# Reading a nanobody interface with an Hpt domain

The target, an Hpt domain-containing protein from Eubacteriales: MNIKDVYTELGEDTELVLARFGGNASLLERFVRKFEDDPTYGNLMKSLEDKDYPEIERGAHTLKGVAANLGLNRLSKAAAAIVGAVREDKIDKIPEFSEAMSAEYGNVMKCIAGLDTSV

The starting binder, a nanobody (VHH): QVQLVESGGGSVQAGGSLRLSCAASGSVGSINTMGWYRQAPGKQRELVAAIFSSGYIVYADFVKGRFTISRDNAKNTVYLQMNSLKPEDTAVYYCKAKIRRRDPDEGYAVYWGQGTQVTVSS

In silico complex, binder last:
């Protein structure tokens, strides 16, 4: 499984994402592998557990941006939904949106783990 | 240099259990991600489970709660508890470790074990 396969499996527009990185698949892969170590998701989950809504908004906004820059648009949209819920005082929506975000994050991380299956 | 040594493979009847272990030795100071992969005859190697440096765990869809990955950071060892084994789980199981290179621009070094055979009989 290569970096193009990751974006295709995630349902993203692989060619559009690659074009944003100058057609450089190795560069894209390097940034995606750095996402593997990005602490934003873990920090956001902690803030959700603590019901620290200012920190939830900050963490979700950061994750939205990081994911968008990498062309991980499904994850970015899921994080944006959390940002919106905090800003609109729709606290009752946050558990649902958190579950959706966690599912998209899991899909991304699973695909990243799959990058190393090439022989 | 890092060496990965798998153990715990073998033959078992359908419904049985096995526990795989993989110990990393050598220059292991910065192990990032560890995981289990498998390859059946005539098929491509596929992810089974991985633990990221953050502690985040992923499983392939076919695992369906039957397998559990765990990690002992003090021993640089990753485990795979395999329960409710099915004949389709028959494969060579490979341990993988990613080690962060000193130069962050060089990314990771990836190491594979030699594999351990798991055979599940009907």
């Amino acid at each position: 499984m290569n970096i193009k396969d990751v974006y295709t499996e995630l349902g993203e527009d692989t060619e559009l994402v690659l074009a944003r990185f100058g057609g450089n698949a190795s560069l894209l892969e390097r940034f995606v592998r750095k996402f593997e170590d990005d602490p934003t998701y873990g920090n956001l989950m902690k803030s959700l557990e603590d019901k620290d809504y200012p920190e939830i908004e900050r963490g979700a906004h950061t994750l939205k941006g990081v994911a968008a820059n990498l062309g991980l648009n499904r994850l970015s949209k899921a994080a944006a939904a959390i940002v919106g819920a905090v800003r609109e005082d729709k606290i009752d929506k946050i558990p649902e949106f958190s579950e959706a975000m966690s599912a998209e994050y899991g899909n991304v991380m699973k695909c990243i783990a799959g990058l190393d299956t090439s022989v | 240099q890092v060496q990965l040594v798998e153990s715990g493979g073998g033959s078992v009847q359908a419904g049985g259990s096995l526990r795989l272990s993989c110990a990393a030795s050598g220059s292991v100071g910065s192990i990032n991600t560890m995981g289990w992969y498998r390859q059946a005859p005539g098929k491509q190697r596929e992810l089974v489970a991985a633990i990221f440096s953050s502690g985040y765990i992923v499983y392939a869809d076919f695992v369906k709660g039957r397998f559990t990955i765990s990690r002992d950071n003090a021993k640089n060892t990753v485990y795979l508890q395999m329960n409710s084994l099915k004949p389709e789980d028959t494969a060579v199981y490979y341990c993988k470790a990613k080690i962060r290179r000193r130069d962050p621009d060089e990314g990771y070094a990836v190491y594979w074990g030699q594999g351990t055979q798991v055979t599940v009989s009907s």

Residues are numbered sequentially along each chain, not by an antibody scheme. All structures and binding outcomes here come from computation, and none from experiment.

The site is mostly helical. One stretch of the target supplies R33, E36, D37 and Y41. Another runs from S102 through Y105, G106, M109, K110 and A113 into a loop bearing L115, D116 and T117. The starting nanobody meets this surface with CDR1, CDR2, CDR3 and several framework residues. Each step tests one binder mutation against the current lead, the best design up to that point.

## 1. S54T

What does an extra methyl group do at position 54 of CDR2?

Predicted affinity rises. S54 has no lasting contact with the target, whereas T54 rests against the target's D37. Threonine keeps the hydroxyl and probably fills a little spare room beside that side chain. S54T is carried forward in the current lead.

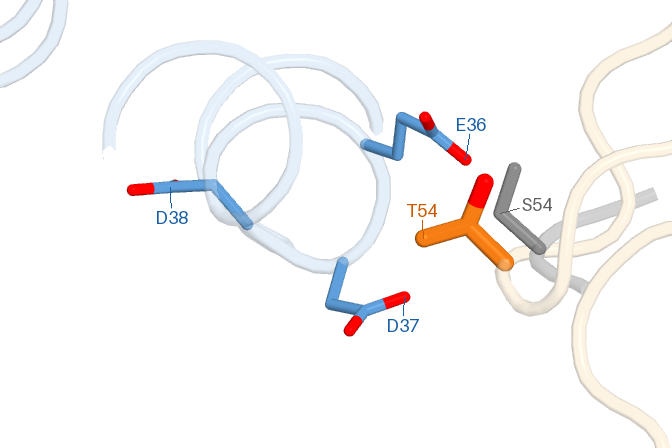
S54T beside target E36, D37 and D38, with the old side chain gray, the new one orange and target residues blue. The close-ups each come from a single predicted structure, whose polar contacts are dashed; the text follows the consensus of the predictions, so the two can differ.

## 2. F52S

What follows when the CDR2 phenylalanine shrinks to serine?

Predicted affinity falls sharply. F52 lies against the target's E36 and M109, while S52 only grazes E36 and D37. Nearby contacts rearrange, and binder T54 leaves D37. A small polar side chain probably cannot replace the nonpolar surface that the ring offers to the methionine.

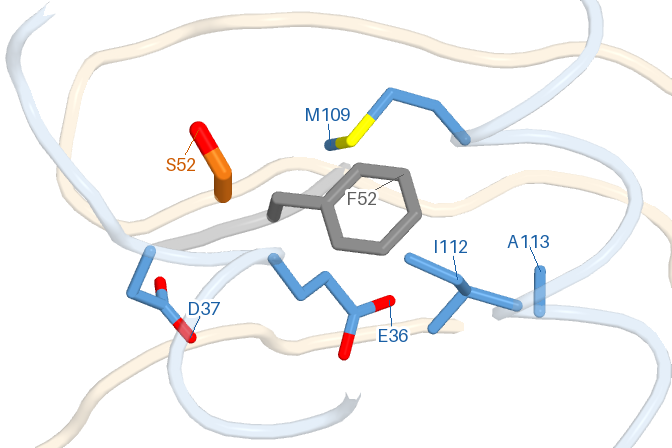
F52S with target E36, D37, M109, I112 and A113.

## 3. Y56M

How does a flexible methionine compare with tyrosine at CDR2 position 56?

The mutant is inferior by the score. Y56 spans the target's Y41, Y105, G106 and M109, and M56 reaches all of these except M109. Binder N32, S53 and T54 also lose contacts with target D37, although new ones form elsewhere. A broad, rigid ring may hold CDR2 in place better than a flexible chain.

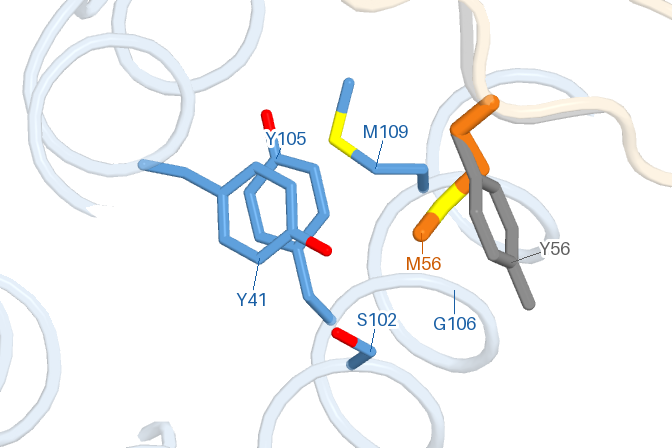
Y56M, with the old binder laid onto the new pose, among target Y41, S102, Y105, G106 and M109.

## 4. Y56H

What about histidine, a smaller ring, in the same place?

By the model, this design is much less likely to bind. H56 keeps the target's Y105 and G106 but misses Y41 and M109. Binder V58 also loses M109, and S53 and T54 lose D37. Histidine appears too small and polar to cover this largely nonpolar patch.

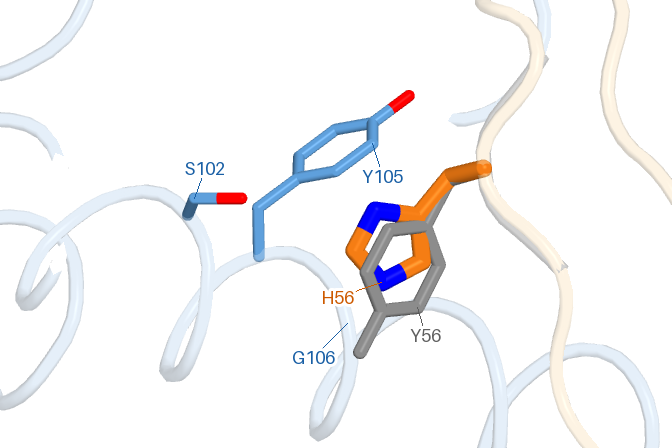
Y56H, with the old binder laid onto the new pose, near target S102, Y105 and G106.

## 5. Y108D

What happens when a CDR3 tyrosine becomes an acid?

Predicted affinity is about the same. In the current lead, Y108 leans on the target's R33. D108 gives that up and sits near the like charge of target E36. Both changes look unfavorable, so the neutral result suggests that this position contributes little. The current lead keeps Y108.

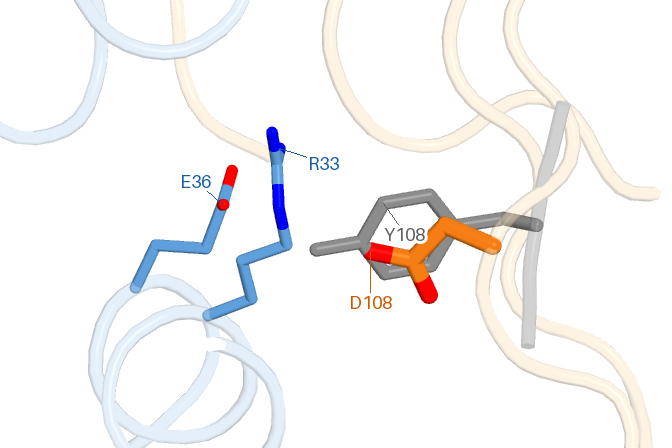
Y108D near target R33 and E36.

## 6. K98R

Does it matter which basic residue occupies CDR3 position 98?

It does, and predicted affinity increases. Both side chains form a salt bridge with the target's E36, but R98 also lies against target R33, despite their like charges. Binder K96 meanwhile trades packing against D116 for hydrogen bonds to the backbone of target A113 and L115. The added contact with R33 and these bonds may explain the gain. K98R joins S54T in the current lead.

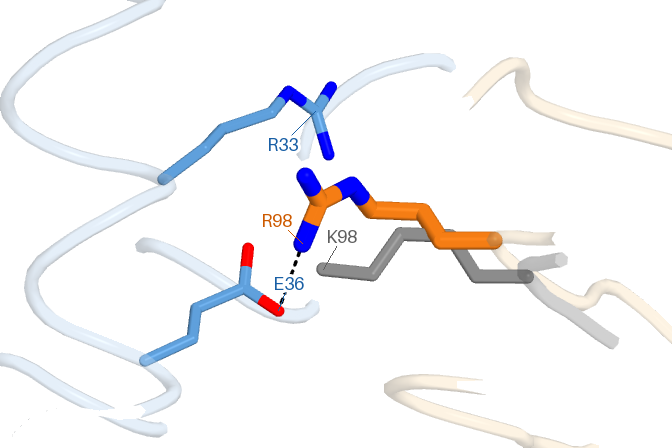
K98R with target R33 and E36.

## 7. V110H

How does histidine fare in place of valine late in CDR3?

The predicted effect is neutral. V110 sits against the target's D116, whereas H110 only brushes D116 and R33. Binder K96 loses its hydrogen bonds to the target backbone, but R98 gains a salt bridge with target D116, and R100 gains one with D37. These changes may cancel out. The mutation is not kept.

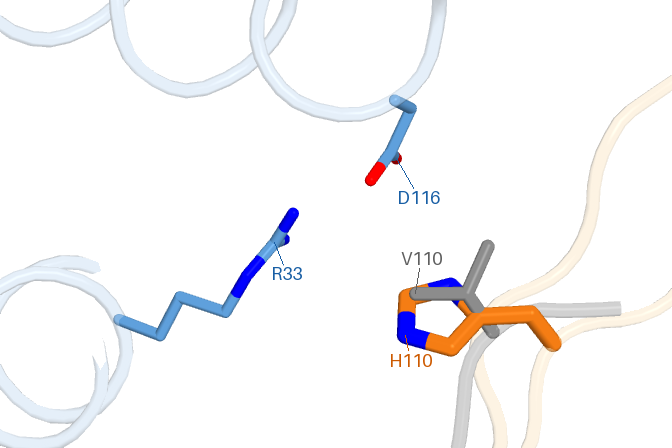
V110H near target R33 and D116.

## 8. V58E

What does a negative charge do at CDR2 position 58?

The predicted effect is strongly negative. V58 nestles against the target's M109 and K110. With E58, the model cannot place the binder reliably, so there are no new contacts to read. Glutamate might seem a good partner for K110, but putting a charge against the methionine plausibly costs more than such a pairing returns.

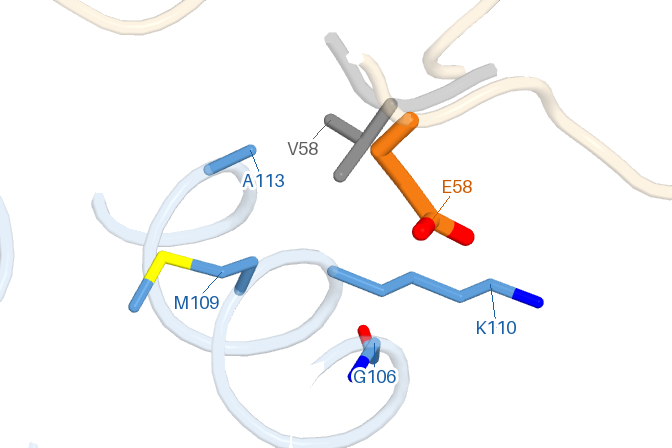
V58E with target G106, M109, K110 and A113.

## 9. Y56H

How does histidine at position 56 fare now that the current lead carries R98?

Predicted affinity again decreases, though less steeply than in step 4. This time H56 touches the target's Y105 and M109 and misses Y41 and G106. Binder K96 also loses its hydrogen bond to target L115. In both backgrounds, histidine covers only part of what tyrosine spans, which probably explains the loss.

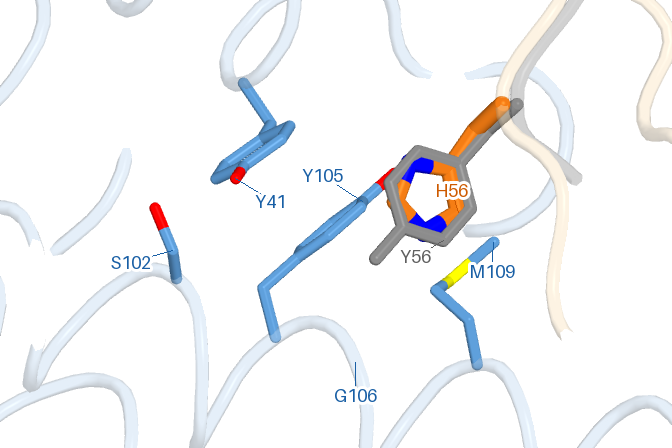
Y56H among target Y41, S102, Y105, G106 and M109.

## 10. R98I

What if position 98 loses its charge and becomes isoleucine?

Predicted affinity holds roughly steady. I98 keeps the contact with the target's R33, shedding both the salt bridge to E36 and the like charge near R33. Binder R100 gains a salt bridge with target D37, which may compensate. The bridge to E36 therefore seems dispensable, and the fit against R33 may matter more. R98 stays in the current lead.

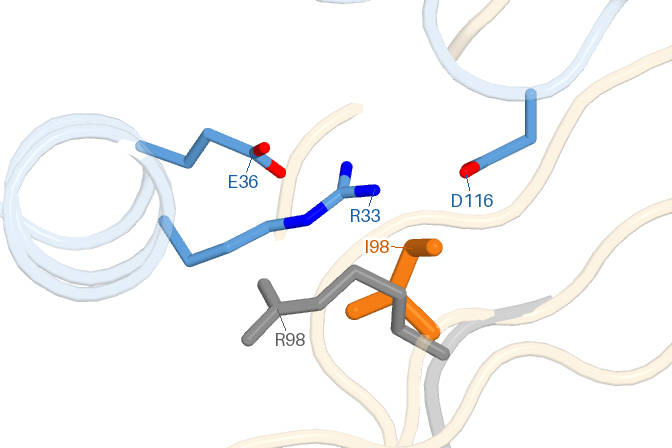
R98I with target R33, E36 and D116.

## 11. K96V

What does a short nonpolar side chain do at CDR3 position 96?

The model rates this design less likely to bind. K96 forms a salt bridge with the target's D116 and hydrogen bonds to the backbone of A113 and L115, while V96 makes no persistent contact. Binder T33 also loses its hydrogen bond to target E36. Lysine's reach and charge seem to outweigh its closeness to the positive R33.

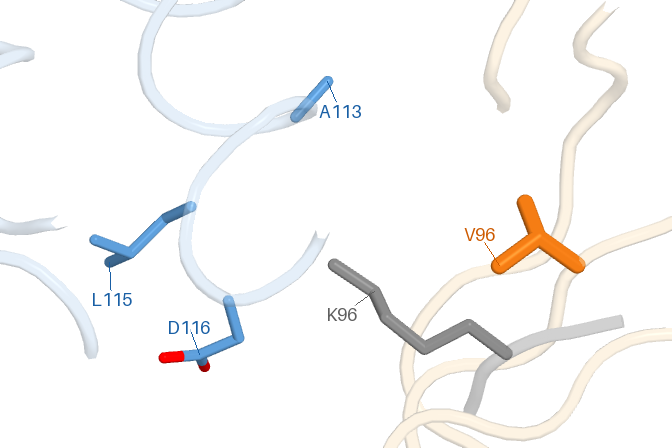
K96V near target A113, L115 and D116.

## 12. F52Y

What comes of adding a hydroxyl to the ring at position 52?

Predicted affinity falls. F52 in the current lead contacts the target's E36, M109 and A113. Y52 lies against E36, M109 and I112 and hydrogen bonds to the backbone of M109 and A113. Binder K96, however, loses its bonds to the backbone of A113 and L115. The hydroxyl may compete with the lysine, or be costly to bury.

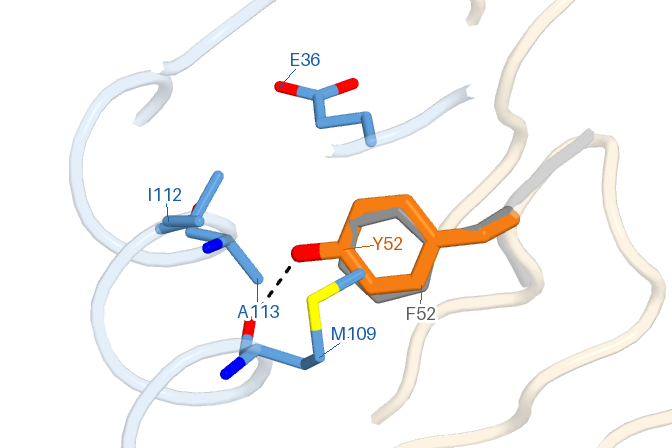
F52Y with target E36, M109, I112 and A113.

## 13. Y59G

What happens when CDR2 position 59 loses its side chain entirely?

The result is inferior by the score. Y59 only skims the target's K110, and G59 forms a backbone hydrogen bond to it. In the framework, binder Y37 loses its packing with target T117, and L47 with A113. The local contacts do not explain the drop, but glycine may loosen the binder's own structure.

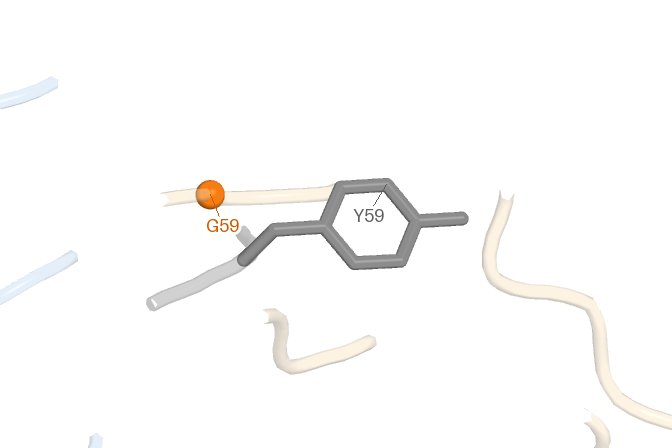
Y59G, with no target residue close enough to be drawn.

## 14. Y56S

How does serine, which has a hydroxyl but no ring, behave at position 56?

Predicted affinity decreases steeply. Of the tyrosine's partners on the target, S56 retains only Y105, and the binder shifts its position. Binder F52 loses target A113, while S53 and T54 lose D37. As with methionine and histidine, incomplete coverage of the patch is the likely cause.

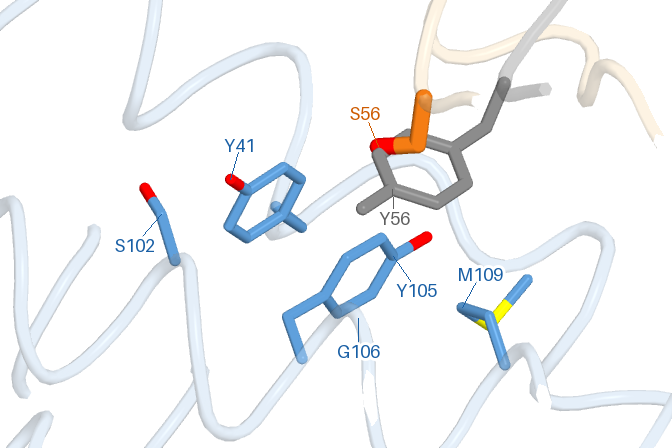
Y56S among target Y41, S102, Y105, G106 and M109.

## 15. R98W

What does tryptophan do at position 98?

The predicted effect is large and negative. W98 contacts the target's R33 and A113 but has no salt bridge to E36. Isoleucine loses that bridge without penalty, and binder R100 pairs with target D37 in both mutants, so the contacts alone do not explain the fall. The bulky, rigid ring may simply fit poorly.

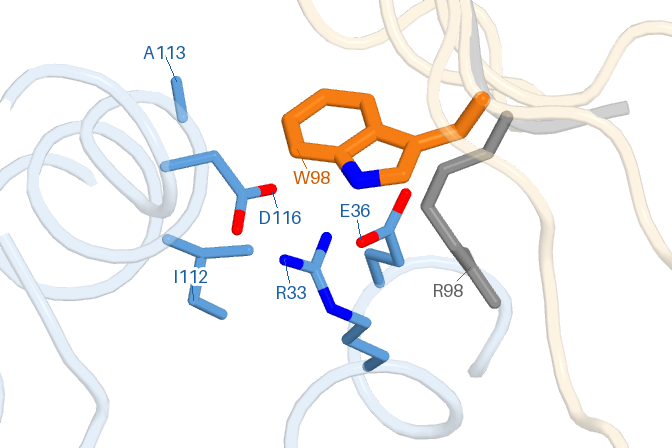
R98W with target R33, E36, I112, A113 and D116.

## What this target wants

The best design carries S54T and K98R. It is far superior to the start by the score, and its interface is predicted with confidence.

Its sequence: QVQLVESGGGSVQAGGSLRLSCAASGSVGSINTMGWYRQAPGKQRELVAAIFSTGYIVYADFVKGRFTISRDNAKNTVYLQMNSLKPEDTAVYYCKARIRRRDPDEGYAVYWGQGTQVTVSS

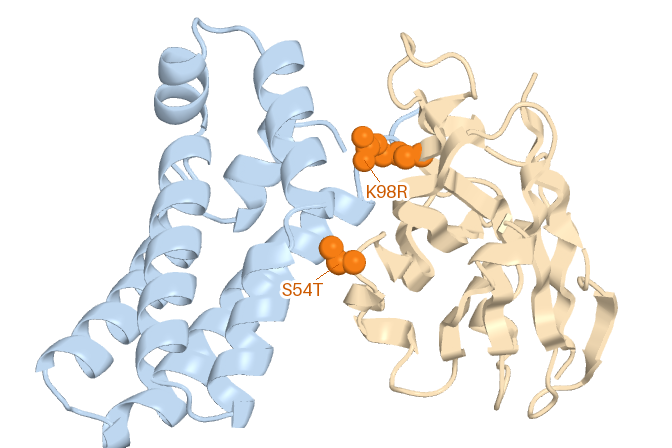
The whole final complex, with the target pale blue, the binder pale orange and the side chains that differ from the start as orange spheres.

The predictions favor a nonpolar CDR2 core around the target's M109. Binder position 52 does best with phenylalanine, position 56 with a tyrosine spanning target Y41, Y105, G106 and M109, and position 58 with valine rather than an acid. Beside this core, threonine at 54 is preferred to serine against target D37.

In CDR3, the predictions favor lysine at 96, reaching target D116 and the neighboring backbone. Position 98 suits arginine or isoleucine against target R33, so charge there appears optional. Positions 108 and 110 each tolerate the one substitution tried.

The changes to avoid, by the model, are smaller side chains at 52 and 56, a hydroxyl on the ring at 52, glutamate at 58, glycine at 59, valine at 96 and tryptophan at 98. A new hydrogen bond is no guarantee of better predicted binding when established contacts are lost alongside it.